Side-chain swaps in a minibinder against a bacterial response regulator

The target is a bacterial response regulator, or possibly one domain of it, with this sequence: MGTKKILVVDDDPLTCELISKILEINGFETAIVTEHKKVLETTKNEQPDLILMDYHLGTTHGLEILQLVKAKPWGQDIPIIIASGIDRKSVVLDAGADAFLLKPFDWAELVAAVNDLLQE

The starting minibinder has this sequence: MDYLERYRRLARESKDPRMVGRLLQMASQIESARRAIERAEEPDPRLLLLYSIMRELFAKLVARWRRQQ

Predicted structure:
Amino acid sequence: MGTKKILVVDDDPLTCELISKILEINGFETAIVTEHKKVLETTKNEQPDLILMDYHLGTTHGLEILQLVKAKPWGQDIPIIIASGIDRKSVVLDAGADAFLLKPFDWAELVAAVNDLLQE
Amino acid sequence: MDYLERYRRLARESKDPRMVGRLLQMASQIESARRAIERAEEPDPRLLLLYSIMRELFAKLVARWRRQQ
Repeated sequence: MGTKKILVVDDDPLTCELISKILEINGFETAIVTEHKKVLETTKNEQPDLILMDYHLGTTHGLEILQLVKAKPWGQDIPIIIASGIDRKSVVLDAGADAFLLKPFDWAELVAAVNDLLQE
Repeated sequence: MDYLERYRRLARESKDPRMVGRLLQMASQIESARRAIERAEEPDPRLLLLYSIMRELFAKLVARWRRQQ
């Protein structure tokens, strides 16, 4: 029986640290990815219960990564939340994201979105 | 110190919308935590720790912004 693990994907290490600390104080384990090219490998290796991913990941968009994860047997059932500073909710949900968070969100909004998708 | 006011000053000087967004996100989280701490009769020690960590992260982000000027 394990603590739920959240993969935090953002190309800014300070943002990753902030989000990870918020999740950890709320009872989750976290793993961090700052490079978009490592998301698939890390998802396979860490087997997270949920991915929280920024829409902008350096030279690519989180929607490309979303589609790659959802195409894998080991990734297709992992809920994915996309976060963006611009309201992209309909676009990301149409692409297969499980939820959207508009920045700036407070820590309670983040935790609620994660809990809603990880309902037990 | 009001971190949203500090954000506004920095945002006027930056042309990097991603940096502006990071500053806003972090300032918003700091102010949200501060209000929760002030409203609580006995604040959760983990919330106090998180508040301290977030202020430290904000300082690091500001230091990085200053290198970009």

Every structure and outcome here is a computed prediction, and none has been tested in the laboratory.

The first mutant carries Q25H in the binder's second helix. Predicted affinity falls sharply relative to the baseline, meaning the best design so far, which here is the starting one. Binder Q25 lies against target P104 and hydrogen bonds to the backbone of target F105. A rigid histidine ring may fit this spot poorly, but the mutant cannot be placed reliably on the target, so its contacts are unknown. The swap is dropped.

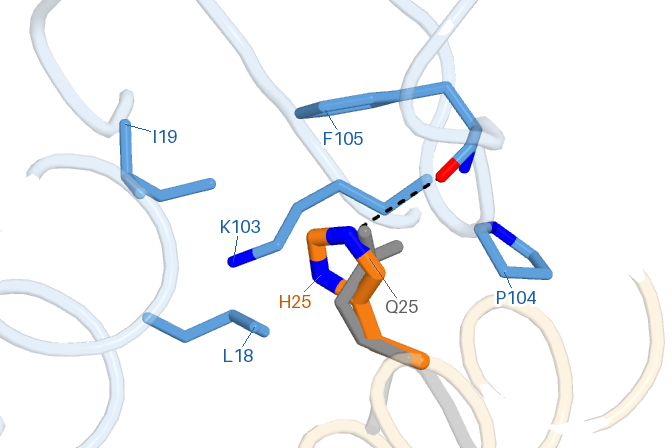
Binder Q25H near target L18, P104 and F105, with the old side chain in gray, the new one in orange and target residues in blue. Here and below, any dashes link polar atoms that lie close in one sampled model; only those that persist from model to model count as bonds in the text.

R22L, in the same helix, is predicted to be strongly deleterious. Binder R22 forms salt bridges with target D11 and D12, and without it no dependable complex emerges. Leucine offers these acidic residues neither charge nor hydrogen bonds, which probably explains the loss. Arginine stays.

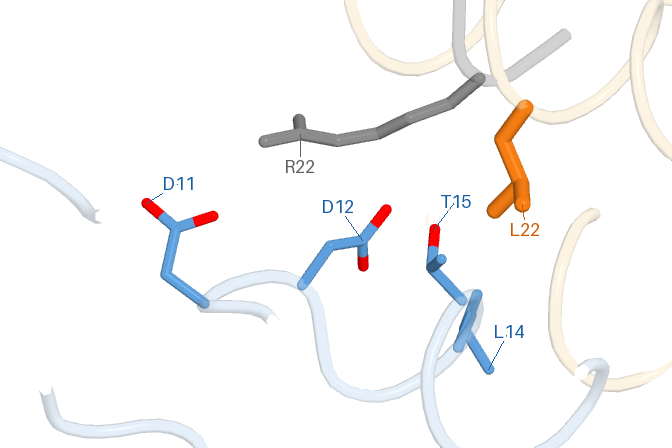
Binder R22L near target D11 and D12.

The next mutant combines L47A, L50I and R64L in the third helix. Predicted affinity drops steeply, and the binder's placement becomes uncertain. In the baseline, binder L47 has no consistent partner, L50 rests on target K21, I22 and I25, and R64 pairs with target D12. Reshaped packing or the missing charge could be responsible, but the effects cannot be separated. All three swaps are discarded.

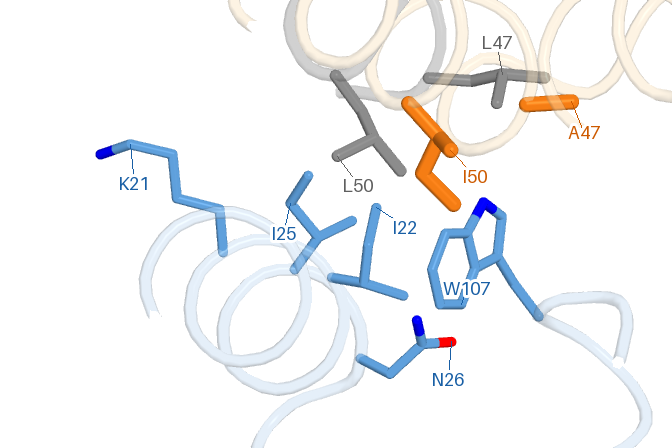
Binder L50I and L47A near target K21, I22, I25 and W107.

With Q25L, predicted affinity rises. The binder gives up glutamine's hydrogen bond to the target backbone, but leucine keeps the contact with target P104 and adds packing against target L18 and F105. Binder Q29 now reaches target L18 as well. These neighbors are nonpolar, so covering them is apparently worth more than the hydrogen bond. This mutant becomes the baseline.

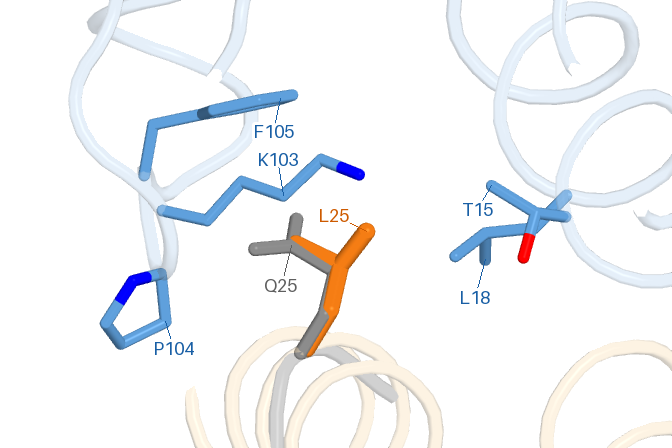
Binder Q25L near target L18, P104 and F105.

M26T is predicted to be highly deleterious. Binder M26 lies against target L14 in the baseline, whereas the threonine mutant has no trustworthy position on the target. Threonine is short and branches close to the backbone, so it may both fail to reach the leucine and weaken the helix. The baseline keeps methionine.

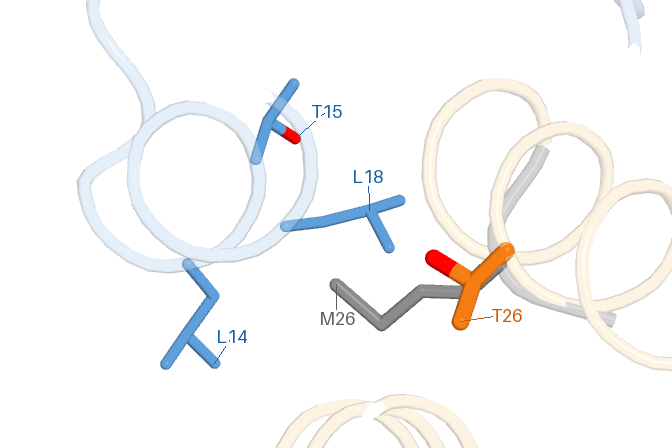
Binder M26T near target L14, T15 and L18.

The swap Q29L is predicted to be neutral. Binder Q29 packs against target L18, I22 and D106 and hydrogen bonds to the backbone of target F105 and W107. Leucine touches all these residues but cannot make the hydrogen bonds, and binder L25 loses its contact with target L18. The added nonpolar packing seems only to offset the losses, and the swap is not kept.

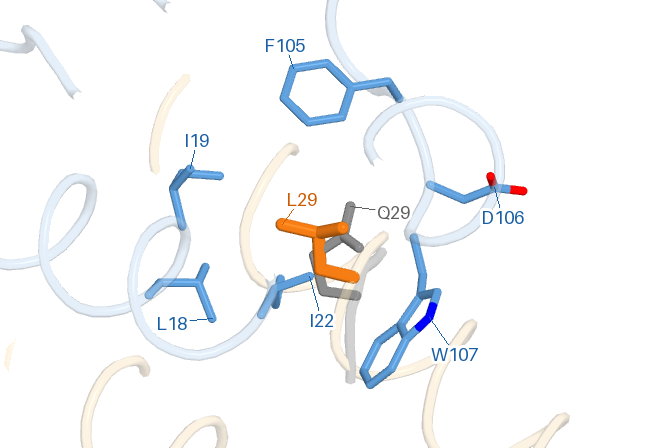
Binder Q29L near target L18, I22, F105, D106 and W107.

At the same position, Q29N is predicted to be beneficial. Asparagine retains the hydrogen bonds to the backbone of target F105 and W107 and the contact with target D106, while withdrawing from target L18 and I22. A plausible reading is that the shorter amide makes the same bonds with less flexibility to lose, and keeps a polar group away from nonpolar side chains. N29 joins L25 in the baseline.

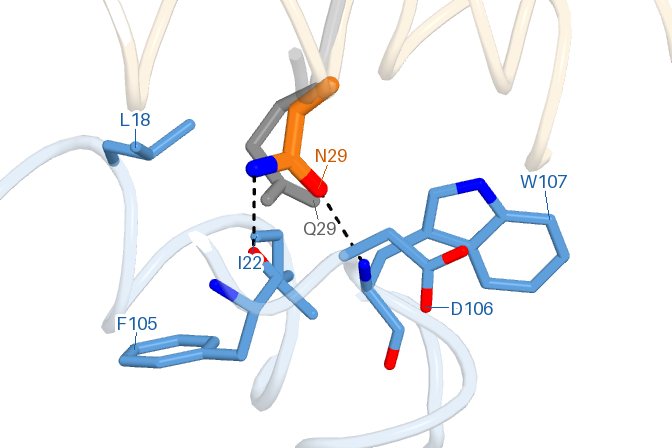
Binder Q29N near target F105, D106 and W107.

K60R leaves predicted affinity essentially unchanged. Like lysine, the binder's arginine lies against target L14, and it adds a salt bridge to target E17. A hydrogen bond also appears between binder S32 and target D106. Polar contacts on a protein surface compete with water, which may be why these bring no clear gain. The baseline is unchanged.

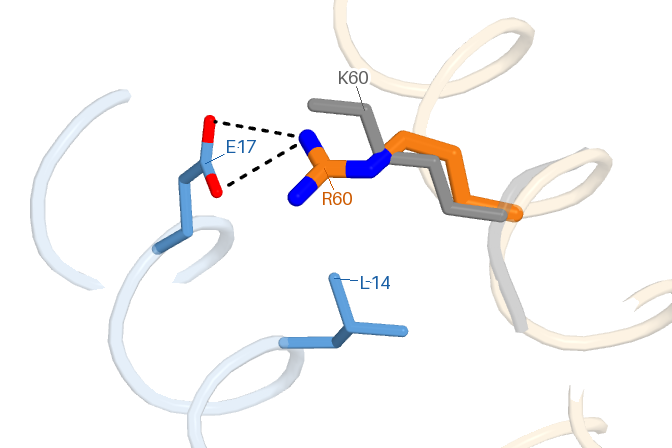
Binder K60R near target L14 and E17.

Together, M26H, L50M and K60R are predicted to be neutral. Binder H26 keeps methionine's contacts with target L14 and L18 and adds a hydrogen bond to target T15. Binder M50 still meets target I22, I25 and W107 but leaves target K21, and R60 again pairs with target E17. Elsewhere, binder M54 gains a contact with target I22, while binder R18 loses a salt bridge to target D54. Gains and losses may cancel, or each may be small. None of these swaps is adopted here.

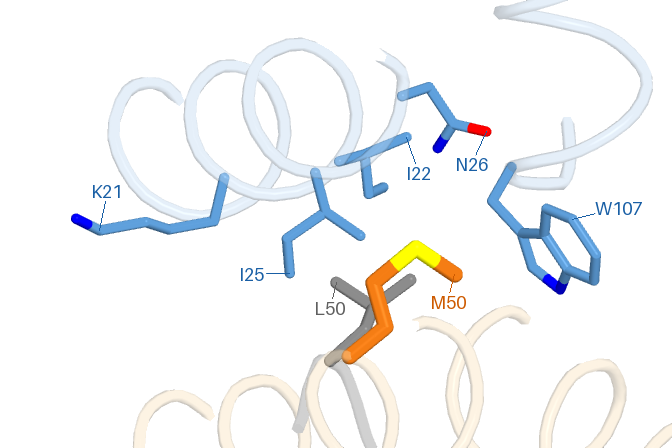
Binder L50M near target K21, I22, I25 and W107.

L25R brings a large fall in predicted affinity. The mutant has no reliable modelled complex, but the leucine it replaces sits among target L18, P104 and F105, where a bulky charged group would probably be costly to bury. Leucine does best at this position, glutamine is workable, and histidine and arginine fare badly, suggesting a nonpolar site that is also selective about shape. L25 is retained.

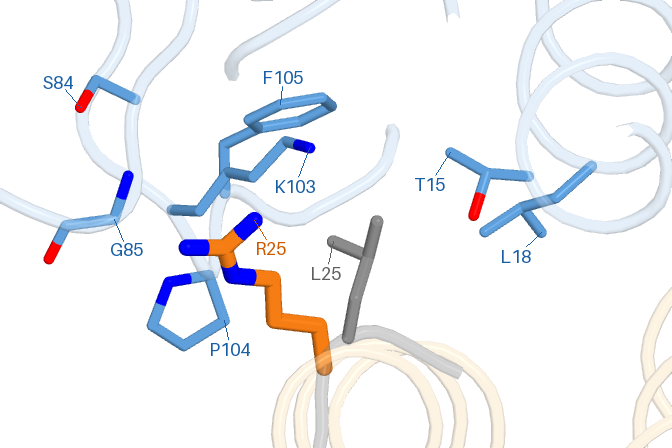
Binder L25R, laid onto the earlier design's pose, near target L18, P104 and F105.

The combination of M26H, A33V and R46N is predicted to be beneficial. Binder H26 again packs against target L14 and L18 and hydrogen bonds to target T15. Binder V33 makes real contact with target W107, which alanine only grazes, while N46 largely gives up arginine's contact with target I25. Binder S32 gains a hydrogen bond to target D106. Better coverage of the tryptophan is an appealing explanation, but no swap is tested alone, and M26H also appears in the earlier neutral combination. All three enter the baseline.

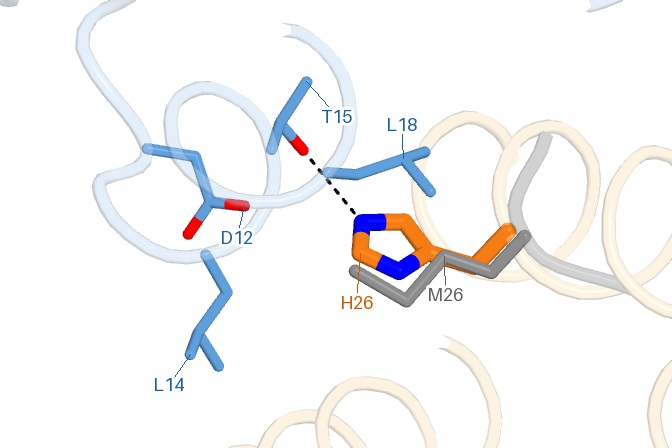
Binder M26H near target L14, T15 and L18.

Predicted affinity falls with M54I. Binder M54 spans target L18 and I22, whereas isoleucine touches only L18. Both side chains are hydrophobic, so the difference probably lies in the reach and flexibility of methionine's unbranched chain. Methionine stays.

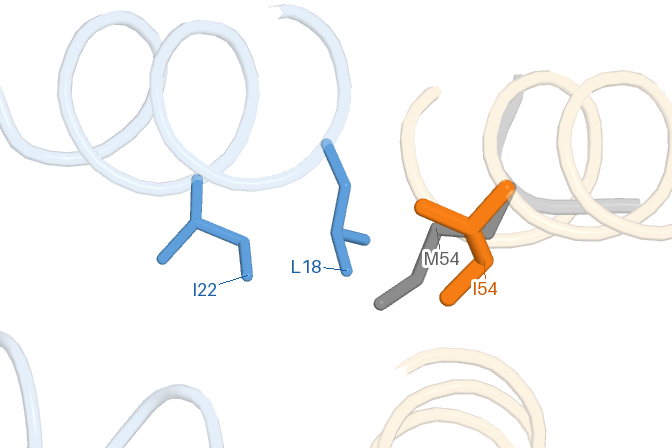
Binder M54I near target L18 and I22.

For A36S, the prediction is neutral. Alanine and serine at this binder position both make only glancing contact with target W107. The added hydroxyl seems to have little to gain or disturb at the edge of the interface, and the swap is left out.

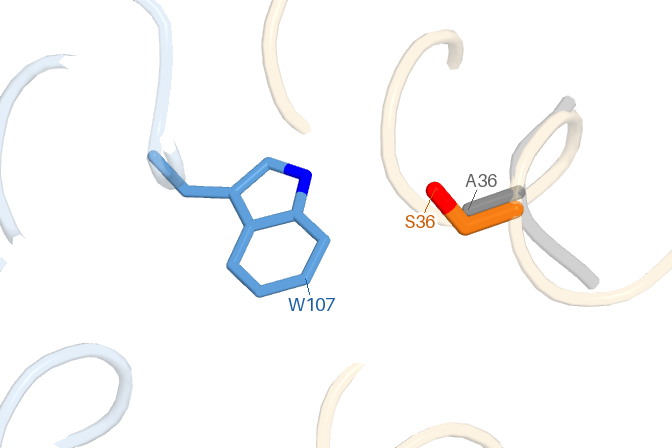
Binder A36S near target W107.

L57E lowers predicted affinity greatly, leaving no credible placement for the binder. Binder L57 rests against target E17 and L18. Glutamate would put a negative charge beside both an acidic residue and a hydrophobic one, so repulsion and lost packing are likely causes. The swap is rejected.

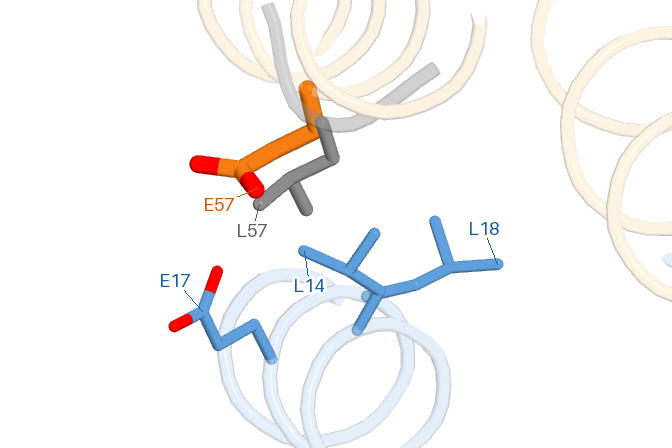
Binder L57E near target L14, E17 and L18.

R18K makes little difference to predicted affinity. Binder R18 forms salt bridges with target D11 and D54 and a hydrogen bond to the backbone of target H56. Lysine keeps only the bridge to D11, while binder R22 picks up one to target D12. Positive charge near the acidic cluster may be enough here, or the neighboring arginine may compensate. The baseline keeps R18.

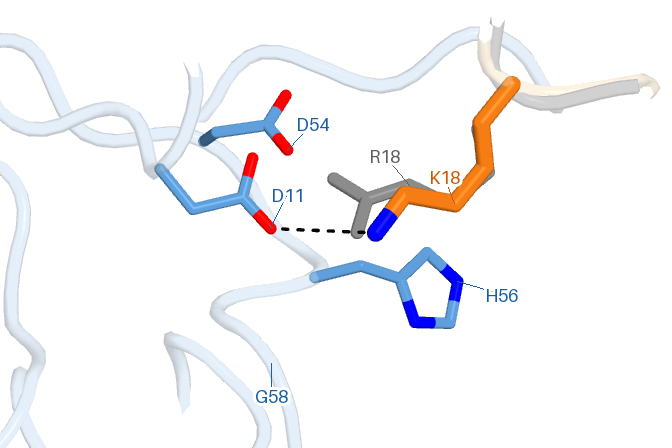
Binder R18K near target D11, D54 and H56.

L61S is predicted to be deleterious. Binder L61 covers target L14, which the small, polar serine scarcely reaches. Binder R22 gains a salt bridge to target D12 here too, but this apparently cannot repay the lost hydrophobic contact. Leucine remains.

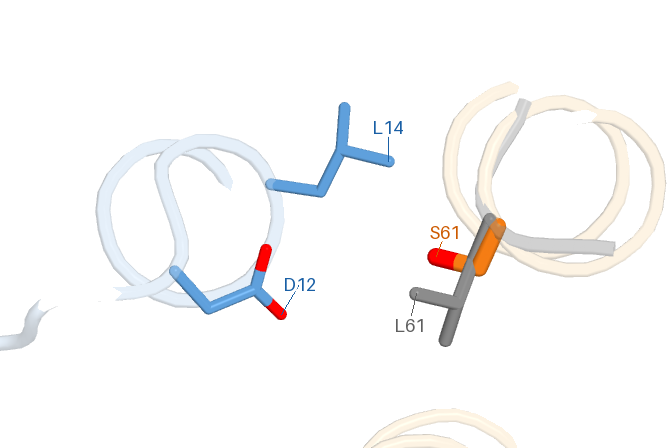
Binder L61S near target D12 and L14.

With L50A, predicted affinity falls a long way, and the modelled complex is no longer dependable. Binder L50 fits against target K21, I22 and I25, and alanine presumably leaves a gap there. This agrees with the combined mutants, in which the similarly large methionine is tolerated and isoleucine, with its different branching, belongs to a strongly deleterious set. L50 is kept.

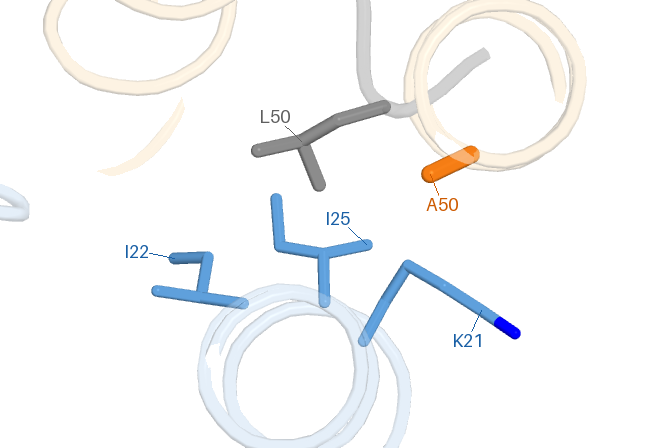
Binder L50A near target K21, I22 and I25.

Under R22K, predicted affinity falls. In this baseline, binder R22 pairs with target D11 and lies against target D12. Lysine stays against D12 and moves its salt bridge there, and binder R18 loses its bridge to target D54. Since leucine is far more damaging at this position, charge appears to matter most, with arginine's longer reach and broad head adding a further advantage. The swap is not taken.

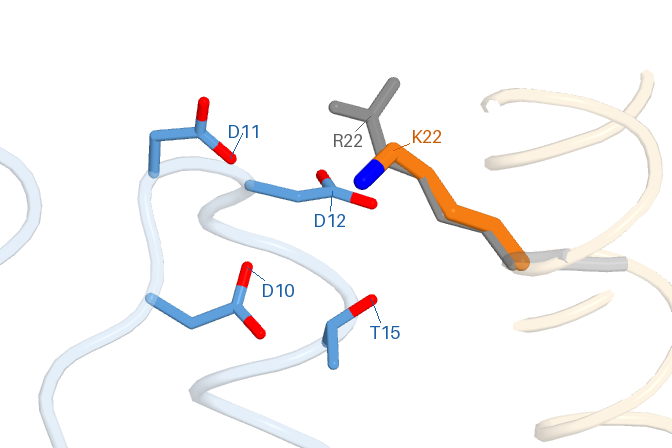
Binder R22K near target D11 and D12.

The best design overall carries Q25L, M26H, Q29N, A33V and R46N. Its predicted affinity is far above that of the starting design, and its interface is modelled with confidence. Its sequence is: MDYLERYRRLARESKDPRMVGRLLLHASNIESVRRAIERAEEPDPNLLLLYSIMRELFAKLVARWRRQQ

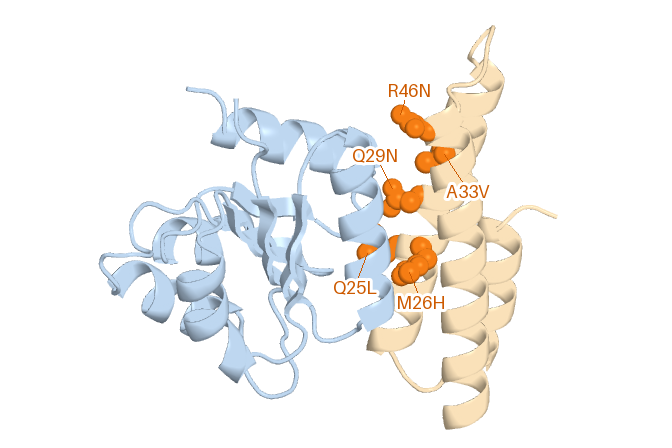
The final complex, with the target in pale blue, the binder in pale orange and the side chains that differ from the start as orange spheres.

The predictions favor a binder that covers the target's hydrophobic helical face, formed by L14, L18, I22 and I25, with sizable nonpolar side chains. On the binder's third helix these are leucines at 50, 57 and 61 and methionine at 54. On its second helix, leucine at 25 fits between target L18, P104 and F105. Binder position 26 accepts methionine or histidine, and valine at 33 meets target W107, although its own contribution is unresolved.

The favored polar residues have specific partners. Asparagine at binder position 29 bonds to the backbone of target F105 and W107. The acidic cluster of target D11, D12 and D54 suits positive charge, with arginine preferred at binder position 22 and either arginine or lysine at 18. Binder R64 also pairs with this cluster but is never tested alone, while positions 36 and 60 tolerate conservative swaps. The predictions argue against shortening the side chains at binder positions 26, 50, 54 and 61, placing histidine or arginine at 25, putting an acid at 57, and removing the charge at 22.